The target is a DUF2294 family protein from an Anaerolineales bacterium, or possibly one domain of it. The site combines a helical surface with neighbouring loops, and the binder is a nanobody of 126 residues, numbered sequentially along its chain. Every structure and outcome here is a computed best guess, and none has been measured.

Target sequence: MGDELVLADDVLTAVAADVLSAWQRNHGTENGRAHTVVGPEEIVVVIEDAFSRGELALAAQQPDDPLFARYVQQLLQHVCTEQRARLAVATGRPVVSTGVTTDPAAGWAICFFKLGKR

Starting nanobody: QVQLQESGGGLVQAGGSLRLSCAASGGTFNINAMAWFRQAPGKAREFAAGIWWDDGDTDYEDSVKGRFTISRDNAKNTMYLQMNSLKPEDTAVYYCAANVRIYDDYGDLLKNSLYWGKGTQVTVSS

A model of the two together, with the target as the first chain:
Amino acid sequence: MGDELVLADDVLTAVAADVLSAWQRNHGTENGRAHTVVGPEEIVVVIEDAFSRGELALAAQQPDDPLFARYVQQLLQHVCTEQRARLAVATGRPVVSTGVTTDPAAGWAICFFKLGKR
Amino acid sequence: QVQLQESGGGLVQAGGSLRLSCAASGGTFNINAMAWFRQAPGKAREFAAGIWWDDGDTDYEDSVKGRFTISRDNAKNTMYLQMNSLKPEDTAVYYCAANVRIYDDYGDLLKNSLYWGKGTQVTVSS
Repeated sequence: MGDELVLADDVLTAVAADVLSAWQRNHGTENGRAHTVVGPEEIVVVIEDAFSRGELALAAQQPDDPLFARYVQQLLQHVCTEQRARLAVATGRPVVSTGVTTDPAAGWAICFFKLGKR
Repeated sequence: QVQLQESGGGLVQAGGSLRLSCAASGGTFNINAMAWFRQAPGKAREFAAGIWWDDGDTDYEDSVKGRFTISRDNAKNTMYLQMNSLKPEDTAVYYCAANVRIYDDYGDLLKNSLYWGKGTQVTVSS
């Protein structure tokens, strides 16, 4: 029973802010806001308004273009992977896996972190 | 409830060394991990080095690997950061952070809380 993830509210806020800040730096924008969703052994950071207006326009006009989708996914994966050490300190558990998904047309990006035991 | 007190900051010439300390105190607590973060002027607060309290396993940001060494003294509830070969780019306020496990009366984990120190200034002159 004691292996579920239980985090204080300020930890949740800090995790979201850290991931958002990293995305903004690597993506070259000041767009976005983020929040953290916590599962039993998972942390999900949702970034809303994550893309520039030009990126949103491109995604809306060419939803089947795999090059743009691949680029933004690879960039987000880099950003989320670089957050592992910081997240481990904030949550008190190691990060054993990361994943990402994006929906540029809807304007959101998601980092998924699977946590291990310590 | 938990208090973190940093010390050891100051002014040093490029190529020099400093040793930071962070002592944890304030009632009963169970440290899981501690870390140093730093915030340079105009930049976000960023992870520099961390240490797991139980086995001493460490992690470092790439820019400090080989120059900074984090360590701990369990008996004193104190974490250290030995900073060697300092560069002007290392100029920042250095903050101590601690992840602390809080348990209920039945011994079950209630939550993890993250505590911060007030920070200590490190200035590296050219």

The target presents a helix that includes Ala85 to Thr91, followed by a loop at Gly92 to Pro94. Another loop near the start of its chain supplies Val6, Leu7 and Ala8, while Arg25, Arg86 and Arg118 offer positive charges. The nanobody meets this surface with its framework and its binding loops, CDR1, CDR2 and CDR3. Each mutant is built on the running best, initially the starting nanobody, and compared with it.

## Mutant 1

Problem: Does p.Trp52Ile make the binder–target association less stable?

Solution: Yes, the predicted association becomes less stable. Trp52, in the binder's CDR2, lies against the target's Ala88, Gly92, Arg93, Pro94 and Arg118. With isoleucine, no reliable binding arrangement emerges. A compact, branched side chain probably cannot cover the surface that tryptophan's broad rings span, so Trp52 stays.

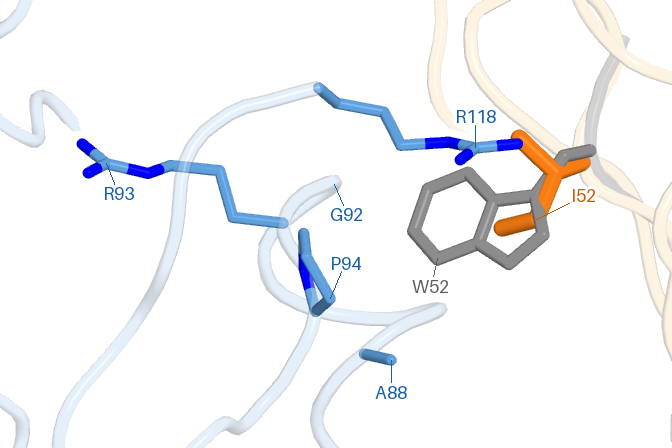
The p.Trp52Ile mutant is laid onto the earlier pose, with the old side chain gray, the new one orange, and target Ala88, Gly92, Arg93, Pro94 and Arg118 blue. Here and below, any dashes link polar atoms that lie close in one sampled model; only those that persist from model to model count as bonds in the text.

## Mutant 2

Problem: Does p.Lys111Val compromise binding?

Solution: It doesn't; it strengthens predicted binding. In the binder's CDR3, Lys111 rests against target Val6, whereas valine settles against target Leu7 and Ala8. These neighbours are nonpolar, so a short hydrocarbon side chain plausibly suits them better than a long, flexible, charged one. This mutant becomes the running best.

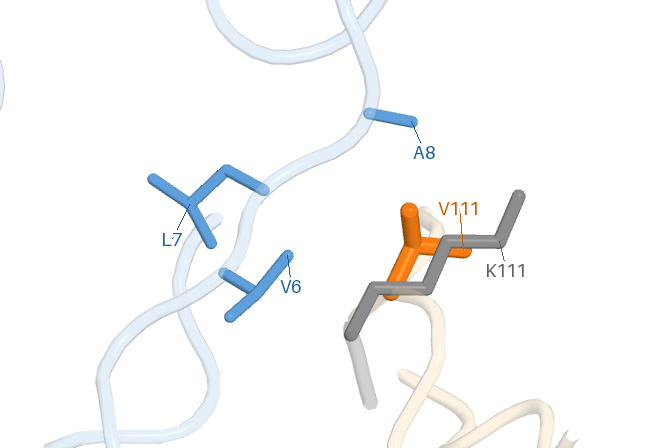
The p.Lys111Val change is shown with target Val6, Leu7 and Ala8.

## Mutant 3

Problem: Is binding lost with p.Trp52Leu?

Solution: Yes, predicted binding declines sharply. Where the binder's tryptophan bridges target Ala88, the Gly92 to Pro94 loop and Arg118, leucine leaves the complex without a dependable placement. Leucine and isoleucine are both hydrophobic, which suggests that this position also needs size and a flat face. The change is dropped.

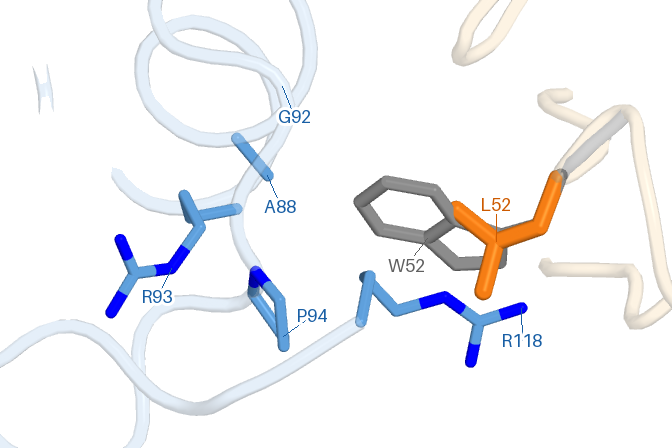
The p.Trp52Leu mutant is laid onto the earlier pose beside target Ala88, Gly92, Arg93, Pro94 and Arg118.

## Mutant 4

Problem: Is it correct to say that p.Asn112Asp outperforms the running best in binding the target?

Solution: Incorrect; it is predicted to underperform by a wide margin. Asn112, in the binder's CDR3, forms backbone-to-backbone hydrogen bonds with target Val6 and Ala8. Aspartate has nearly the same shape, yet the mutant's position on the target becomes uncertain. A negative charge may be costly in such nonpolar surroundings. Asn112 stays.

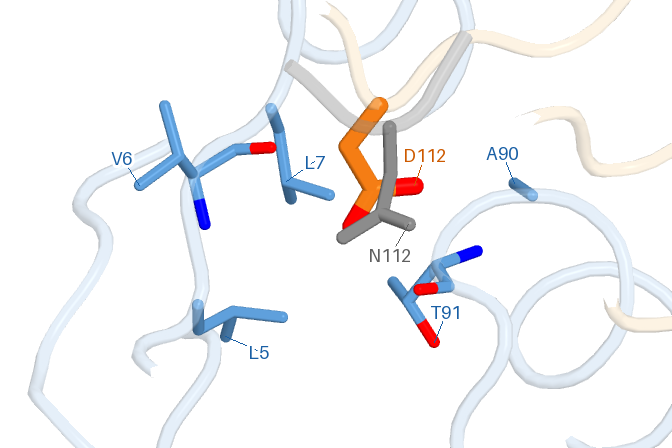
The p.Asn112Asp mutant is laid onto the earlier pose near target Leu5, Val6, Leu7, Ala90 and Thr91.

## Mutant 5

Problem: p.Arg101Asn together with p.Leu110Ile: keep or toss, binding-wise?

Solution: Keep; predicted binding improves. Both positions are in the binder's CDR3. Residue 101 makes no lasting target contact before or after, and residue 110 only grazes target Val6 in either form. Elsewhere, binder Glu46 gains a salt bridge with target Arg86, while binder Asn32 loses its hydrogen bond and packing with target Gly92. The effect may be indirect, and neither change can be credited alone. Both enter the running best.

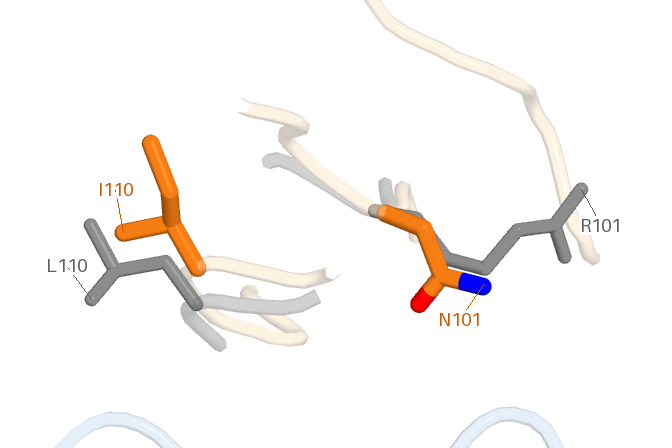
The p.Arg101Asn and p.Leu110Ile changes are shown, with no target residue close enough to be drawn.

## Mutant 6

Problem: Does p.Asp57Thr make the association less stable?

Solution: No, predicted stability is about the same. Asp57, in the binder's CDR2, merely brushes target Arg118, and threonine does likewise. Its negative charge therefore seems dispensable, even near an arginine. With no clear gain, the running best keeps Asp57.

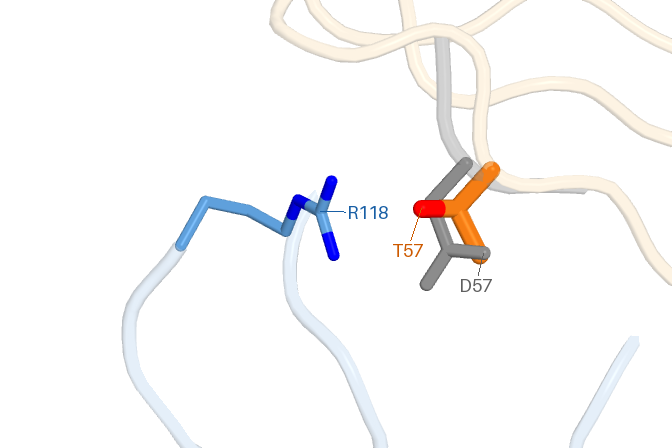
The p.Asp57Thr change is shown beside target Arg118.

## Mutant 7

Problem: Do p.Asn99Arg and p.Tyr103Phe together compromise binding?

Solution: Yes, predicted binding is severely compromised. In the binder's CDR3, Asn99 hydrogen-bonds to the backbone of target Val89 and Ala90 and sits against Gly92, while Tyr103 has no persistent target contact. The double mutant yields no trustworthy arrangement. Arginine is the likelier culprit, since it replaces a small amide fitted to the end of a helix with a long, charged chain, but the changes are not tested separately. Neither is kept.

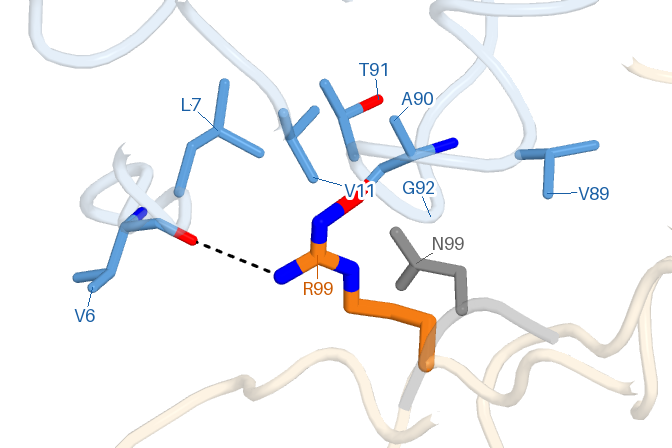
The p.Asn99Arg change is shown with target Val6, Leu7, Val11 and Val89 to Gly92.

## Mutant 8

Problem: Is binding lost with p.Leu114Asn?

Solution: Yes, modelled binding falls steeply. Leu114, in the binder's CDR3, nestles against target Val89 and Ala90. Asparagine still touches Val89 and hydrogen-bonds to its backbone, but the Ala90 contact is gone and the nanobody sits differently. The new hydrogen bond apparently cannot make up for leucine's nonpolar fit, so Leu114 stays.

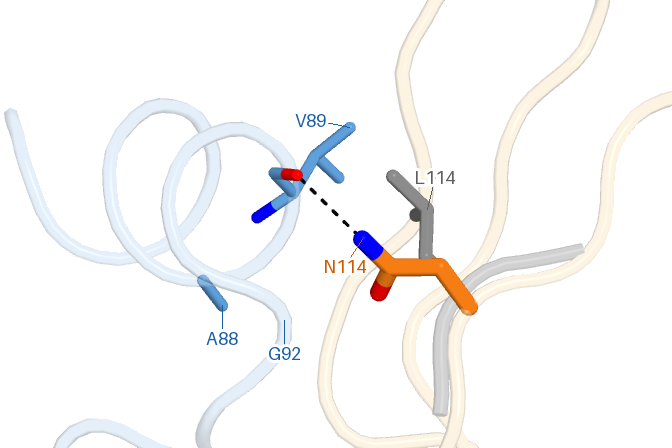
For p.Leu114Asn, the old binder is laid onto the new pose beside target Ala88, Val89 and Gly92.

## Mutant 9

Problem: Is it correct to say that p.Trp52Phe outperforms the running best?

Solution: Incorrect; its predicted binding is far weaker. Phenylalanine preserves the contacts with target Ala88, Arg93, Pro94 and Arg118 but misses Gly92. Farther away, binder Phe37 and Leu114 lose touch with target Val89, and the salt bridge from binder Glu46 to target Arg86 disappears. A single aromatic ring thus supports a recognisable complex, but tryptophan's larger surface seems necessary to seat the rest of the interface. Trp52 is retained.

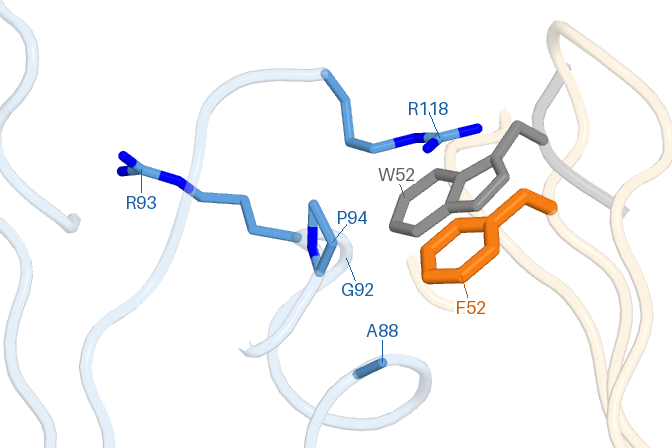
The p.Trp52Phe change is shown with target Ala88, Gly92, Arg93, Pro94 and Arg118.

## Mutant 10

Problem: p.Asp55Gln: keep or toss, binding-wise?

Solution: Toss; predicted binding worsens greatly. Asp55, in the binder's CDR2, forms a salt bridge with target Arg118, and with glutamine no convincing complex is found. A neutral amide can hydrogen-bond but cannot balance arginine's charge. Unlike the charge at position 57, this one appears to matter, although glutamine's extra length could also contribute.

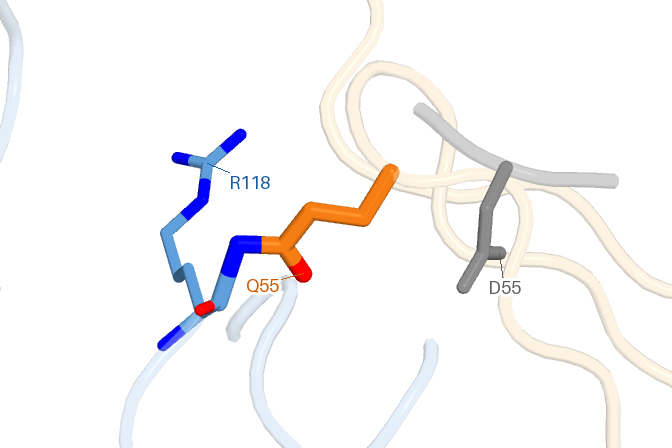
The p.Asp55Gln change is shown beside target Arg118.

## Mutant 11

Problem: Does p.Asn112Leu make the association less stable?

Solution: Yes, the computed association is much less stable. In the running best, binder Asn112 pairs its backbone with target Val6 and Ala8 and also leans against Leu7. With leucine, the binder has no well-defined placement. Matching nonpolar neighbours is evidently not enough, and leucine's shape may interfere with the backbone pairing. The change is dropped.

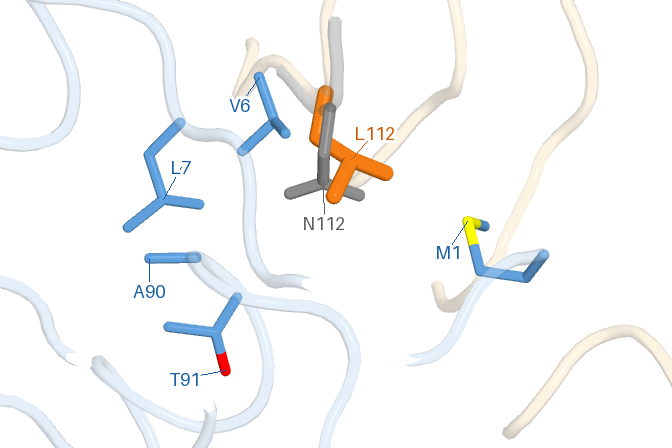
The p.Asn112Leu change is shown with target Met1, Val6, Leu7, Ala90 and Thr91.

## Mutant 12

Problem: Does p.Val111Ala compromise binding?

Solution: Yes, predicted binding suffers. Binder Val111 fits against target Leu7 and Ala8, whereas alanine only skims Val6. Binder Asn112 also loses its backbone hydrogen bond to target Ala8, and binder Phe37 and Phe47 lose contact with target Val89. Valine's earlier advantage over lysine therefore probably involves more than removing a charge: its branched bulk seems to brace the nearby contacts. Val111 stays.

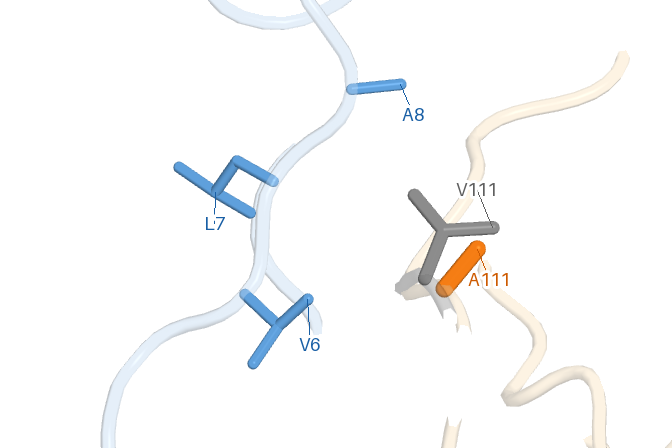
The p.Val111Ala change is shown with target Val6, Leu7 and Ala8.

## Mutant 13

Problem: Is binding lost with p.Asp57Asn?

Solution: Yes, predicted binding declines. The faint contact between binder residue 57 and target Arg118 fades, and binder Glu46 loses its salt bridge to target Arg86. Lost charge alone is an unlikely explanation, because neutral threonine is tolerated here. The local contacts do not account for the distant loss. Asp57 stays.

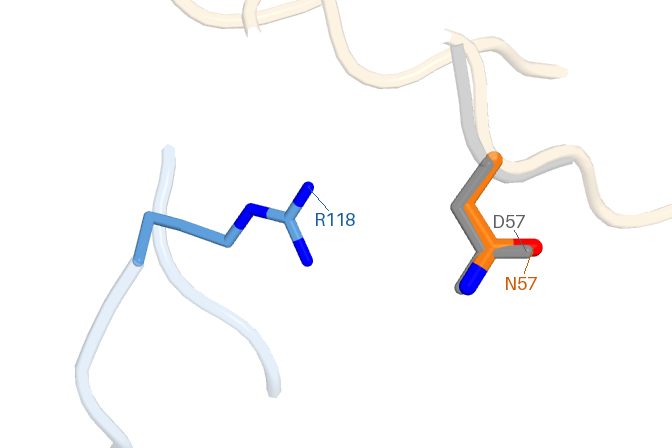
The p.Asp57Asn change is shown beside target Arg118.

## Mutant 14

Problem: Is it correct to say that p.Ile110Phe outperforms the running best?

Solution: Incorrect; it is predicted to underperform. Isoleucine and phenylalanine at binder position 110 both make only glancing contact with target Val6, so the larger ring adds no packing. The contacts leave the decline unexplained, though the ring might disturb the shape of CDR3. Ile110 stays.

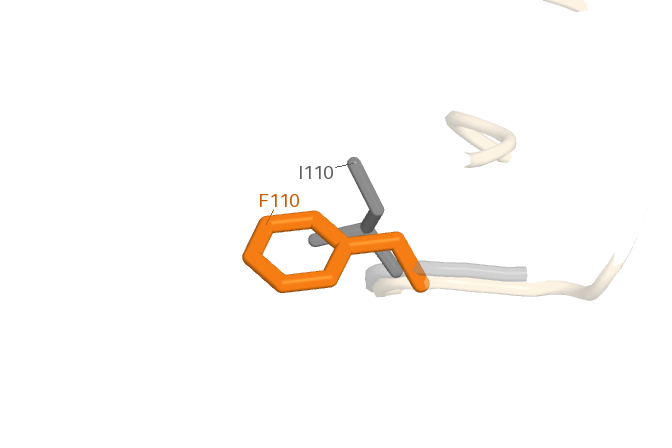
The p.Ile110Phe change is shown, with no target residue near enough to appear.

## Mutant 15

Problem: p.Asn112Ile: keep or toss, binding-wise?

Solution: Keep; predicted binding improves. Like asparagine, isoleucine at binder position 112 pairs its backbone with target Val6 and Ala8 and touches Leu7, and it adds packing against Val6. Since leucine fares so poorly here, shape is the probable distinction. Isoleucine branches right next to the backbone and favors an extended conformation, which may let it add nonpolar contact without upsetting the hydrogen bonds. This mutant becomes the running best.

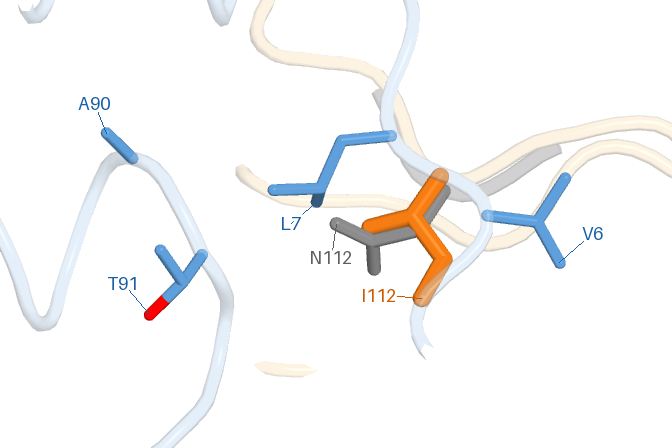
The p.Asn112Ile change is shown with target Val6, Leu7, Ala90 and Thr91.

## What the target wants

The best design overall is mutant 15, which carries p.Arg101Asn, p.Leu110Ile, p.Lys111Val and p.Asn112Ile. Its interface is modelled with confidence, and its predicted binding is far better than that of the starting nanobody.

Final sequence: QVQLQESGGGLVQAGGSLRLSCAASGGTFNINAMAWFRQAPGKAREFAAGIWWDDGDTDYEDSVKGRFTISRDNAKNTMYLQMNSLKPEDTAVYYCAANVNIYDDYGDLIVISLYWGKGTQVTVSS

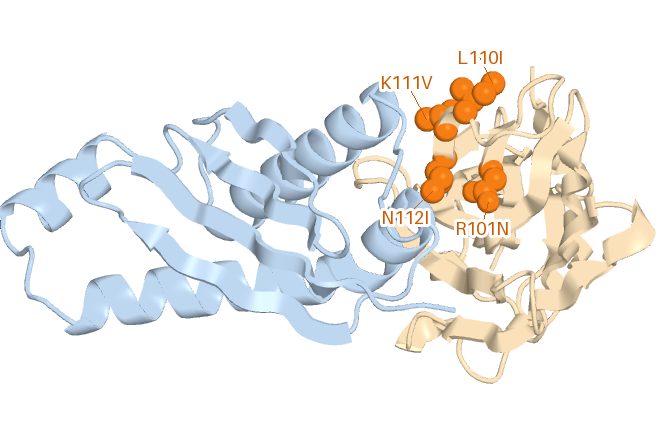
The whole final complex shows the target in pale blue, the binder in pale orange, and side chains that differ from the start as orange spheres.

Along the target's Val6 to Ala8 loop, the predictions favor backbone pairing supported by nonpolar side chains that branch close to the backbone, namely binder Val111 and Ile112. At the end of the target helix, they favor binder Leu114 against Val89 and Ala90, and retaining the small amide of binder Asn99. The binder's framework covers more of that helix, with Ala35, Phe37 and Phe47 around target Val89 and Glu46 paired with target Arg86, though these positions are never varied.

Across target Ala88 and Gly92 to Pro94, the predictions favor the full tryptophan at binder position 52. Target Arg118 calls for negative charge, supplied by binder Asp55 and the untested Asp54. Binder positions 101 and 110 appear to help only indirectly, and are supported as a pair.

The predictions argue against smaller side chains at binder position 52, a neutral amide at 55, lysine or alanine at 111, aspartate or leucine at 112, asparagine at 114, and the combination of Arg99 with Phe103. Even at the edge of the interface, they disfavor asparagine at 57 and phenylalanine at 110.